# Mutating an antibody Fv against an AlpA family regulator

How does an antibody grip a surface that mixes positive charge with exposed hydrophobic groups? The target, an AlpA family transcriptional regulator from Sutterellaceae, presents arginines and lysine beside aromatic rings, prolines and loop backbone. Burying a charge costs hydration, so a binder must supply polar partners while still fitting the nonpolar patches. None of these antibodies has been made or assayed: all structures and binding outcomes are computed.

Target sequence: MLKEKMMSNERISGVQAVRLIPAKTVARILNINVRTVWKFMQNKPNFPQPLKRFPRYTRWNEADILNWRDTPQI

Starting Fv: VH: EVQLVESGGGLVQPGGSLRLSCAASGFTVDDYYMSWVRQAPGKGLEWVSLISKGSDDTYYADSVKGRFTISRDNSKNTLYLQMNSLRAEDTAVYYCARERDERDPSSREVWGQGTLVTVSS VL: DIQMTQSPSSLSASVGDRVTITCQASQDISDDLNWYQQKPGKAPKLLIYDADSLETGVPSRFSGSGSGTDFTFTISSLQPEDIATYYCQQSRSVPWTFGQGTKVEIK

A model of the two together, with the target as the first chain:
Amino acid sequence: MLKEKMMSNERISGVQAVRLIPAKTVARILNINVRTVWKFMQNKPNFPQPLKRFPRYTRWNEADILNWRDTPQI
Amino acid sequence: EVQLVESGGGLVQPGGSLRLSCAASGFTVDDYYMSWVRQAPGKGLEWVSLISKGSDDTYYADSVKGRFTISRDNSKNTLYLQMNSLRAEDTAVYYCARERDERDPSSREVWGQGTLVTVSS
Amino acid sequence: DIQMTQSPSSLSASVGDRVTITCQASQDISDDLNWYQQKPGKAPKLLIYDADSLETGVPSRFSGSGSGTDFTFTISSLQPEDIATYYCQQSRSVPWTFGQGTKVEIK
């Protein structure tokens, strides 16, 4: 009961539906070109890192990108 | 010119083994994710296996897991699919493919023309 | 595994017609959908990746749209060389699965 309620609450209240986006969409959200997305991934401090569980395809959590965009950067 | 040529298909009895080869030219196989996809006669496409670039991480469809092994030989620039414990439902044209490189906009997905494997008693 | 359902299974249309094929995923796959063309006796050819991106060298009459579970592939003006079977494929999770295919014929 409690465990099931906690898991249900996390899915409803604490977790956005996870939208995973490719580098092209990251570039569009940040208004930069795609090459810069790859550079940011490798070199920019605190840039959101892609999910590691997807072989072949590089995908970001859209929410992480939106939050990074809307947070003041150094 | 980027090219993939499959070979090694043929007629084999159920329970038998066969090794498919995919010779690559115009690029280095170790620089790309490489895959096998099959198509039973008159049927749709079924992804079979993937091997990572730069490492030997491998992935398989559930239907072939434990029976098929993807590998490559970088000295021959060739991808392989070892098929063991073959079943009638493995009868298909087998294609090898070079996956698109997401970081290189000039790269494109490339397929061979396929090799037929027939598993029949 | 993620199941992909295409509609229709086949269609017949005239040259110049707008052709629409749909693909439905059994769960949310965001934009992780590809479209392939396969002509008789030939290997498949990637047309669209990431739901709406054209592969290099693919004519602009081909387009894709959708996100989540419902996706659409469109040929804006059907040409004789577009006779083929078209497949959607999800690229969200292994095993990558294809739809059953849609055969497109002229007339």
């Amino acid at each position: 009961m409690l465990k099931e309620k906690m898991m249900s609450n996390e899915r409803i209240s604490g977790v956005q539906a996870v939208r995973l986006i490719p580098a092209k969409t990251v570039a569009r959200i940040l208004n930069i070109n795609v090459r810069t997305v790859w550079k940011f991934m490798q070199n920019k401090p605190n840039f959101p890192q892609p999910l590691k569980r997807f072989p072949r395809y590089t995908r970001w959590n859209e929410a992480d990108i939106l939050n990074w965009r809307d947070t003041p950067q150094i | 010119e980027v090219q993939l040529v499959e070979s090694g298909g043929g007629l084999v009895q159920p329970g038998g083994s066969l090794r498919l080869s995919c010779a690559a030219s115009g690029f280095t196989v170790d620089d790309y994710y490489m895959s096998w996809v099959r198509q039973a006669p008159g049927k749709g496409l079924e992804w079979v296996s993937l091997i990572s670039k730069g490492s030997d991480d491998t992935y398989y469809a559930d239907s072939v897991k434990g029976r098929f092994t993807i590998s490559r030989d970088n000295s021959k620039n060739t991808l392989y699919l070892q098929m063991n414990s073959l079943r009638a439902e493995d009868t298909a044209v087998y294609y090898c493919a070079r996956e698109r490189d997401e970081r290189d906009p000039s790269s494109r997905e490339v397929w061979g023309q396929g090799t037929l494997v027939t598993v029949s008693s | 595994d993620i199941q992909m359902t295409q509609s229709p299974s086949s269609l017949s249309a005239s040259v110049g017609d707008r052709v629409t094929i749909t693909c439905q995923a059994s769960q949310d796959i965001s934009d992780d959908l590809n479209w392939y063309q396969q002509k008789p006796g030939k290997a498949p050819k990637l047309l669209i990746y990431d739901a709406d991106s054209l592969e290099t060298g693919v004519p602009s009459r081909f387009s894709g749209s959708g996100s989540g579970t419902d996706f659409t592939f469109t040929i804006s003006s059907l040409q004789p060389e577009d006779i083929a079977t078209y497949y959607c494929q999800q690229s969200r999770s292994v095993p990558w699965t294809f739809g059953q295919g849609t055969k497109v014929e002229i007339k």

Numbering runs sequentially along each chain. Antibody residues carry VH or VL, and all others belong to the target.

In the starting model, VH Tyr33 and VH Glu99 meet Arg56, while VH Glu102 reaches Trp38, Tyr57, Thr58 and Arg59. VL Asp31 pairs with Arg19, and VL Asp32 and VL Asp50 pair with Arg59. This design is the initial running best, against which a mutant is judged.

## VH L50R

VH L50R is likely a major setback. VH Leu50, in CDR-H2, only grazes Pro55 and Arg56, and the mutant cannot be placed reliably on the target. A longer, positive side chain so near Arg56 plausibly brings crowding and repulsion.

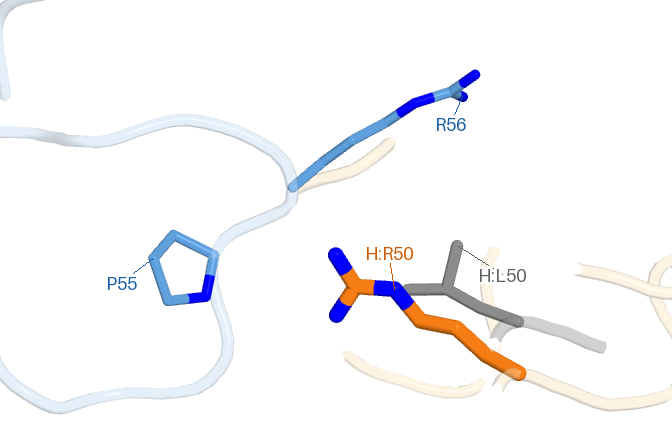
VH L50R beside Pro55 and Arg56, with the old side chain gray, the new one orange and target residues blue. These views use one predicted model apiece and draw its polar contacts as dashes; the discussion ignores those that don't recur across predictions.

## VH Y33Q+R100D with VL D31A+D52Y

It seems that VH Y33Q+R100D with VL D31A+D52Y, placed in the running best, is very unfavorable to predicted binding. No dependable complex emerges. The mutations remove the VH Tyr33 ring from Arg56 and the VL Asp31 charge from Arg19. They also replace VH Arg100, which hydrogen-bonds to Arg56 through its backbone despite their like charges, and VL Asp52, which skims Lys24. Blame cannot be apportioned.

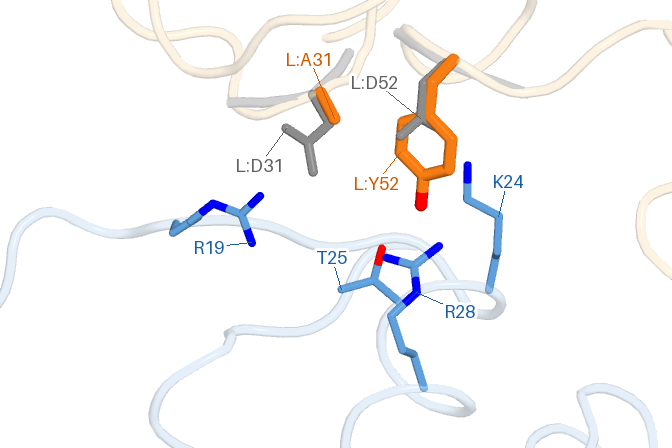
VL D31A and D52Y laid onto the earlier pose, with Arg19, Lys24, Thr25 and Arg28.

## VH Y33W+S35T+E99D with VL S53Y

For VH Y33W+S35T+E99D with VL S53Y, the predicted call is enhanced binding, and this becomes the running best. In CDR-L2, VL Ser53 reached only Lys24. The tyrosine lies against Lys24 and Arg28 and hydrogen-bonds to Thr25, Arg28 and the helix backbone. VH Trp33 covers Pro55 as well as Arg56, VH Asp99 preserves the Arg56 salt bridge, and VH Thr35 makes no lasting contact. Broader aromatic coverage may explain the gain, though no mutation is isolated.

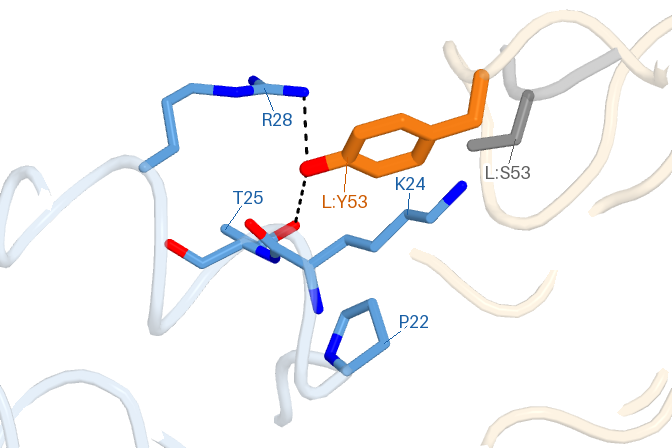
VL S53Y with Pro22, Lys24, Thr25 and Arg28.

## VH R103T

What VH R103T is predicted to do to binding is weaken it. Both side chains touch Trp38 from CDR-H3, so that contact alone does not explain the result. Threonine may be too short, and it lacks a positive charge to interact with the indole ring. Elsewhere, VL Asp52 loses a salt bridge it had acquired with Arg28.

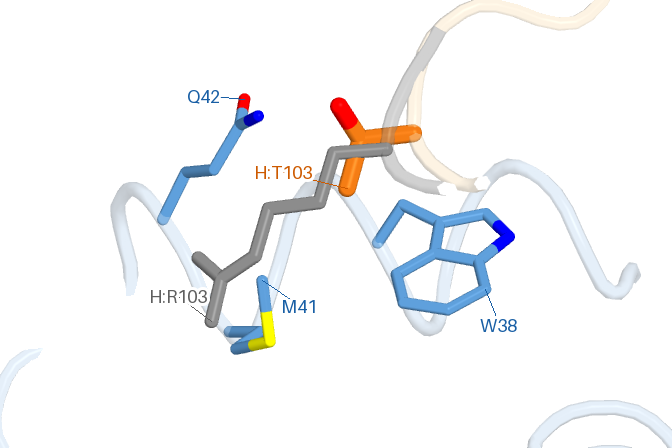
VH R103T, the old binder laid onto the new pose, with Trp38, Met41 and Gln42.

## VL D52Y

VL D52Y on its own is likely an improvement, and it joins the running best. This CDR-L2 position trades its Arg28 salt bridge for a hydrogen bond to Arg19. An exposed ion pair may be worth little because water competes for both partners, whereas tyrosine reaches another part of the site. The same mutation appeared in an earlier, poorly scoring combination, showing how a group can conceal a useful change.

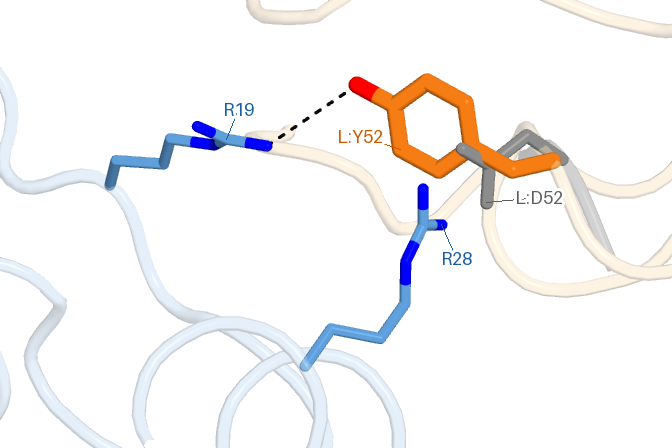
VL D52Y with Arg19 and Arg28.

## VH Y59R with VL S30M

In the running best, VH Y59R with VL S30M seems strongly unfavorable to modelled binding. VH Tyr59 rests against Phe54, but the arginine finds no stable partner. In CDR-L1, VL Ser30 hydrogen-bonds to the backbone of Val18 and Leu20; methionine touches Val18 and Arg19 without those bonds. Either loss could matter.

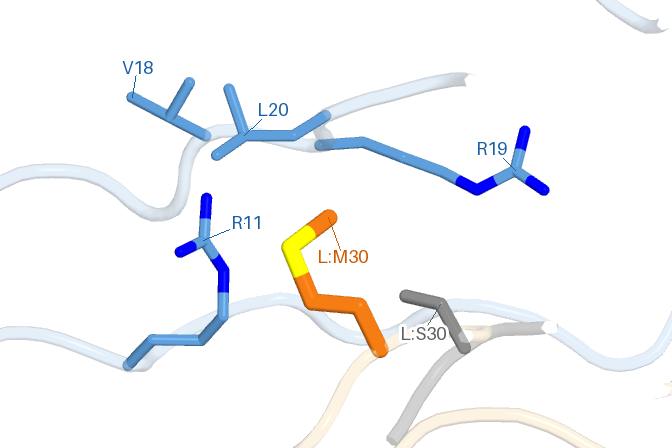
VL S30M with Val18, Arg19 and Leu20.

## VL S30Y+D31I

The prediction for VL S30Y+D31I is sharply reduced binding. VL Tyr30 still touches Leu20 but forfeits the backbone hydrogen bonds, and VL Ile31 exchanges the Arg19 salt bridge for contact with Pro22. Added hydrophobic bulk apparently cannot repay these polar losses.

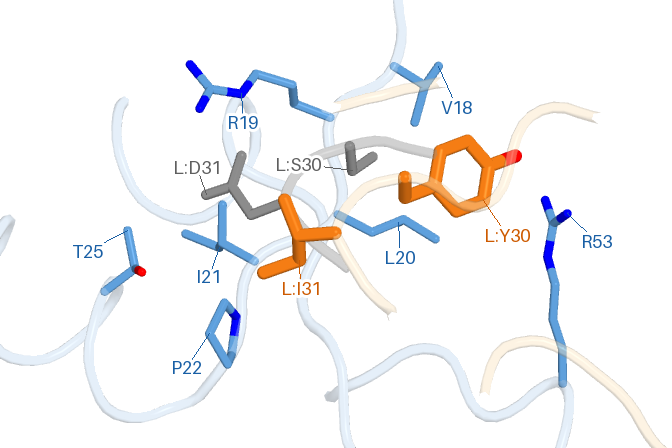
VL S30Y+D31I with Val18, Arg19, Leu20 and Pro22.

## VL S30G

VL S30G is expected to weaken binding greatly. Glycine loses the serine's hold on the loop from Val18 to Leu20. Since it adds no bulk, crowding cannot account for every result here. Methionine, tyrosine and glycine all lose the backbone hydrogen bonds, suggesting that a small, precisely placed hydroxyl is what counts.

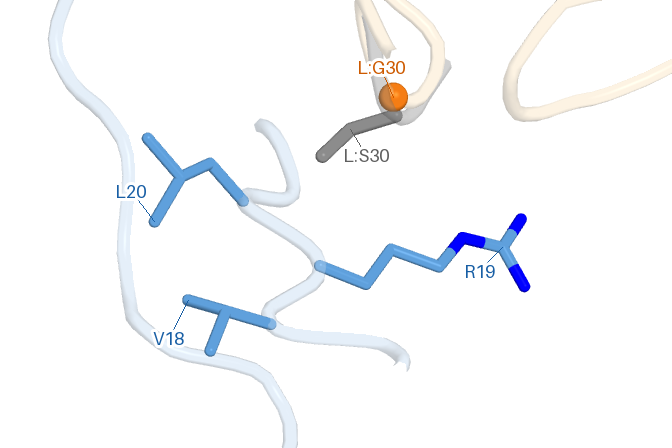
VL S30G with Val18, Arg19 and Leu20.

## VH R103F with VL D28P+Y49R+W96I

VH R103F with VL D28P+Y49R+W96I is likely a severe setback. The model settles on no trustworthy arrangement. Previously, VH Arg103 touched Trp38, VL Asp28 brushed Ala17 and Val18, framework VL Tyr49 hydrogen-bonded to Lys24, and VL Trp96 lay against Phe54 and Tyr57. Arginine near Lys24 and the loss of the tryptophan ring are both plausible causes.

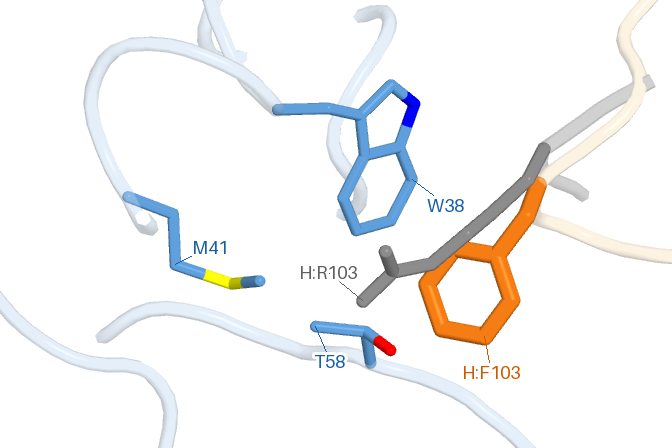
VH R103F laid onto the earlier pose, with Trp38, Met41 and Thr58.

## VL Y53G

It seems that VL Y53G is highly unfavorable to computed binding. Glycine removes the ring lying along Lys24 and Arg28 and the hydroxyl available to Thr25, and no credible binding geometry remains. This single mutation supports the inference that VL Tyr53 anchors the antibody to the helix.

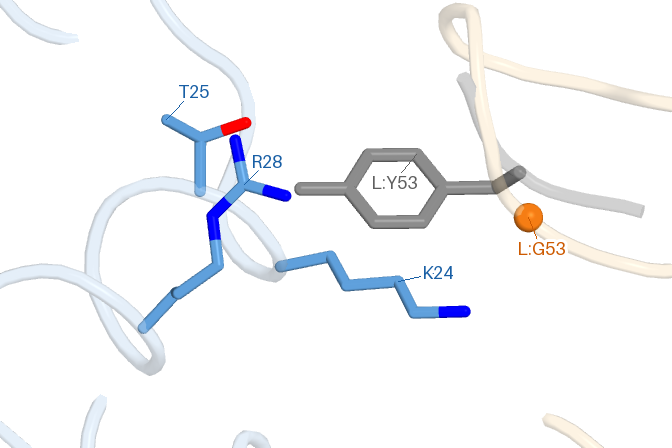
VL Y53G with Lys24, Thr25 and Arg28.

## VH D99G with VL Y53F

For VH D99G with VL Y53F, the predicted call is reduced binding. Phenylalanine keeps the contacts with Lys24 and Arg28 but cannot hydrogen-bond to Thr25. VH Gly99 gives up the Arg56 salt bridge and merely brushes Tyr57. The drop is milder than with VL Y53G, suggesting that the ring has value by itself; the costs of the hydroxyl and the acid remain entangled.

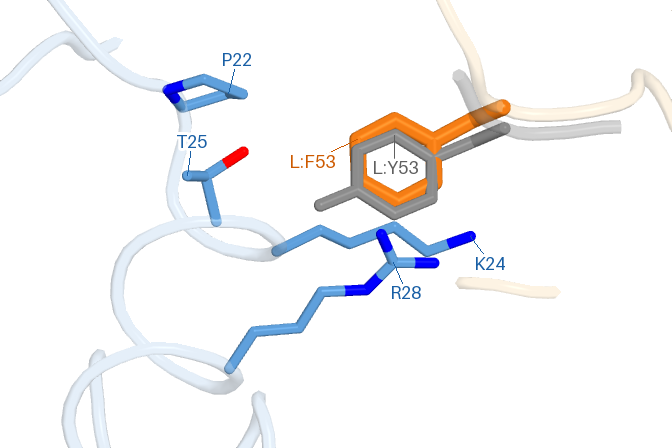
VL Y53F with Pro22, Lys24, Thr25 and Arg28.

## VL D50Y+W96F

What VL D50Y+W96F does to modelled binding is weaken it. VL Tyr50 retains contact with Pro22 and gains a hydrogen bond to the Leu20 backbone, but it meets Arg59 without the aspartate's salt bridge. In CDR-L3, the smaller VL Phe96 withdraws from Phe54 and Tyr57 and only skims Arg56. Lost charge pairing and lost aromatic contact may both contribute.

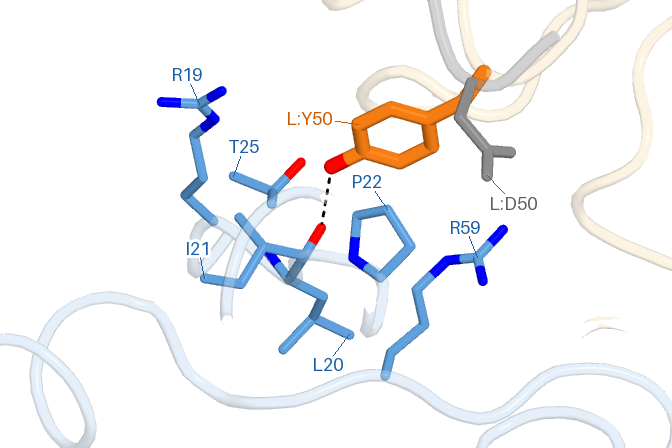
VL D50Y with Leu20, Pro22 and Arg59.

## VH R103K with VL P95S

VH R103K with VL P95S is likely an improvement, and both enter the running best. Lysine keeps a long, positive side chain against Trp38, unlike the earlier threonine. Neither proline nor serine at VL 95 holds the target, so any effect there is presumably through loop shape. VH Thr35 gains a hydrogen bond to Arg56, while VH Glu102 loses its Arg59 salt bridge and VH Tyr59 leaves Phe54. These mixed changes do not clearly explain the gain or identify its source.

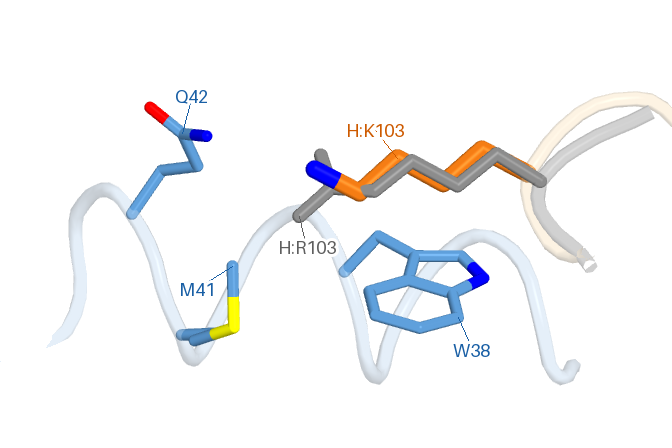
VH R103K with Trp38, Met41 and Gln42.

## VL D28E

VL D28E, placed in the running best, seems inconsequential for predicted binding and is not kept. Aspartate brushes Ala17 and Val18, and glutamate only Val18. Lengthening an acid at the rim probably changes little, even though framework VL Ser67 loses a hydrogen bond to Arg19.

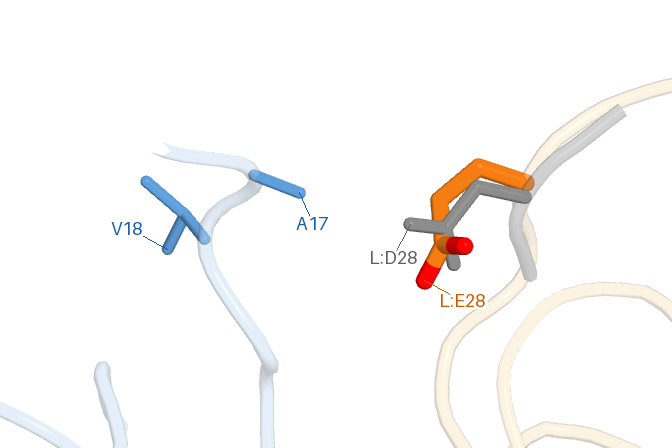
VL D28E with Ala17 and Val18.

## VL D50F

The computed call for VL D50F is reduced binding. Phenylalanine touches Ile21, Pro22 and Arg59, but the Arg59 salt bridge disappears and VL Ser30 loses close contact with Arg19 and Leu20. Together with the tyrosine mutant, this suggests that a compact acid suits the position better than a ring.

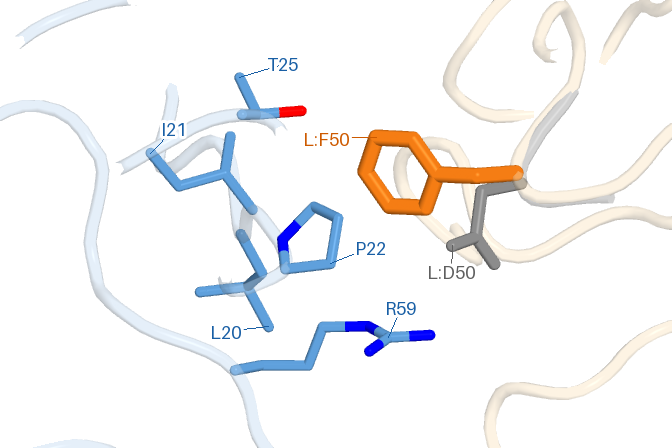
VL D50F, the old binder laid onto the new pose, with Ile21, Pro22 and Arg59.

## VH D99N+K103Y+P105L with VL D50S

VH D99N+K103Y+P105L with VL D50S is predicted to weaken binding drastically. The mutant has no convincing docked structure. It removes the acids paired with Arg56 and Arg59, replaces the lysine beside Trp38, and alters a CDR-H3 proline that lies clear of the target. Losing both salt bridges is a plausible cause, but the mutations cannot be separated.

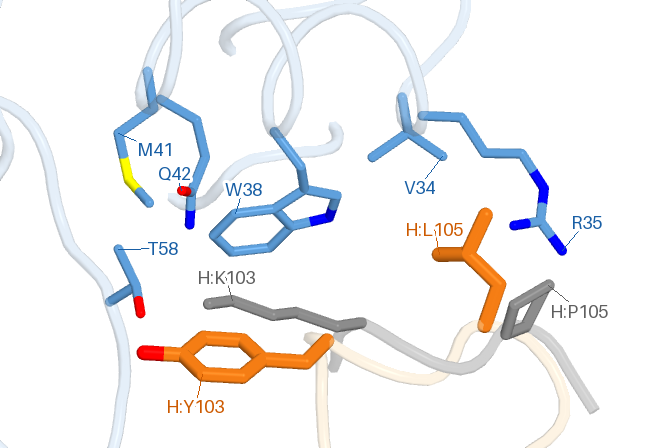
VH K103Y and P105L laid onto the earlier pose, with Arg35, Trp38 and Met41.

## The resulting design

The overall best carries VH Y33W+S35T+E99D+R103K and VL D52Y+S53Y+P95S. It is predicted to bind far better than the start, with moderate confidence in the modelled interface.

Final Fv: VH: EVQLVESGGGLVQPGGSLRLSCAASGFTVDDYWMTWVRQAPGKGLEWVSLISKGSDDTYYADSVKGRFTISRDNSKNTLYLQMNSLRAEDTAVYYCARDRDEKDPSSREVWGQGTLVTVSS VL: DIQMTQSPSSLSASVGDRVTITCQASQDISDDLNWYQQKPGKAPKLLIYDAYYLETGVPSRFSGSGSGTDFTFTISSLQPEDIATYYCQQSRSVSWTFGQGTKVEIK

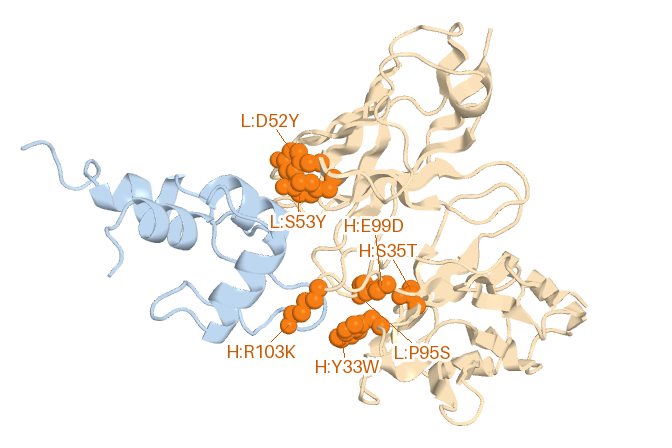
The final complex, with the target pale blue, the binder pale orange and side chains that differ from the start as orange spheres.

## What the target asks of a binder

The predictions favor acids facing the target's arginines: VL Asp50 and VL Asp32 at Arg59, VL Asp31 at Arg19, and VH Asp99 at Arg56. Only VL Asp50 is tested alone. They also favor a small hydroxyl at VL 30 for the Leu20 backbone, tyrosine at VL 53 along Lys24 and Thr25, and tyrosine at VL 52 toward Arg19.

Beside Trp38, a long cation at VH 103 appears preferable, with VH Glu102 holding Thr58 nearby. Tryptophans at VH 33 and VL 96 flank Arg56 in the best model, though neither effect is isolated.

The predictions argue against arginine at VH 50 near Arg56, a ring in place of VL Asp50, and stripping the side chain from VL 30 or VL 53. Added bulk looks worthwhile where it brings polar bonds with it and leaves the central ones intact.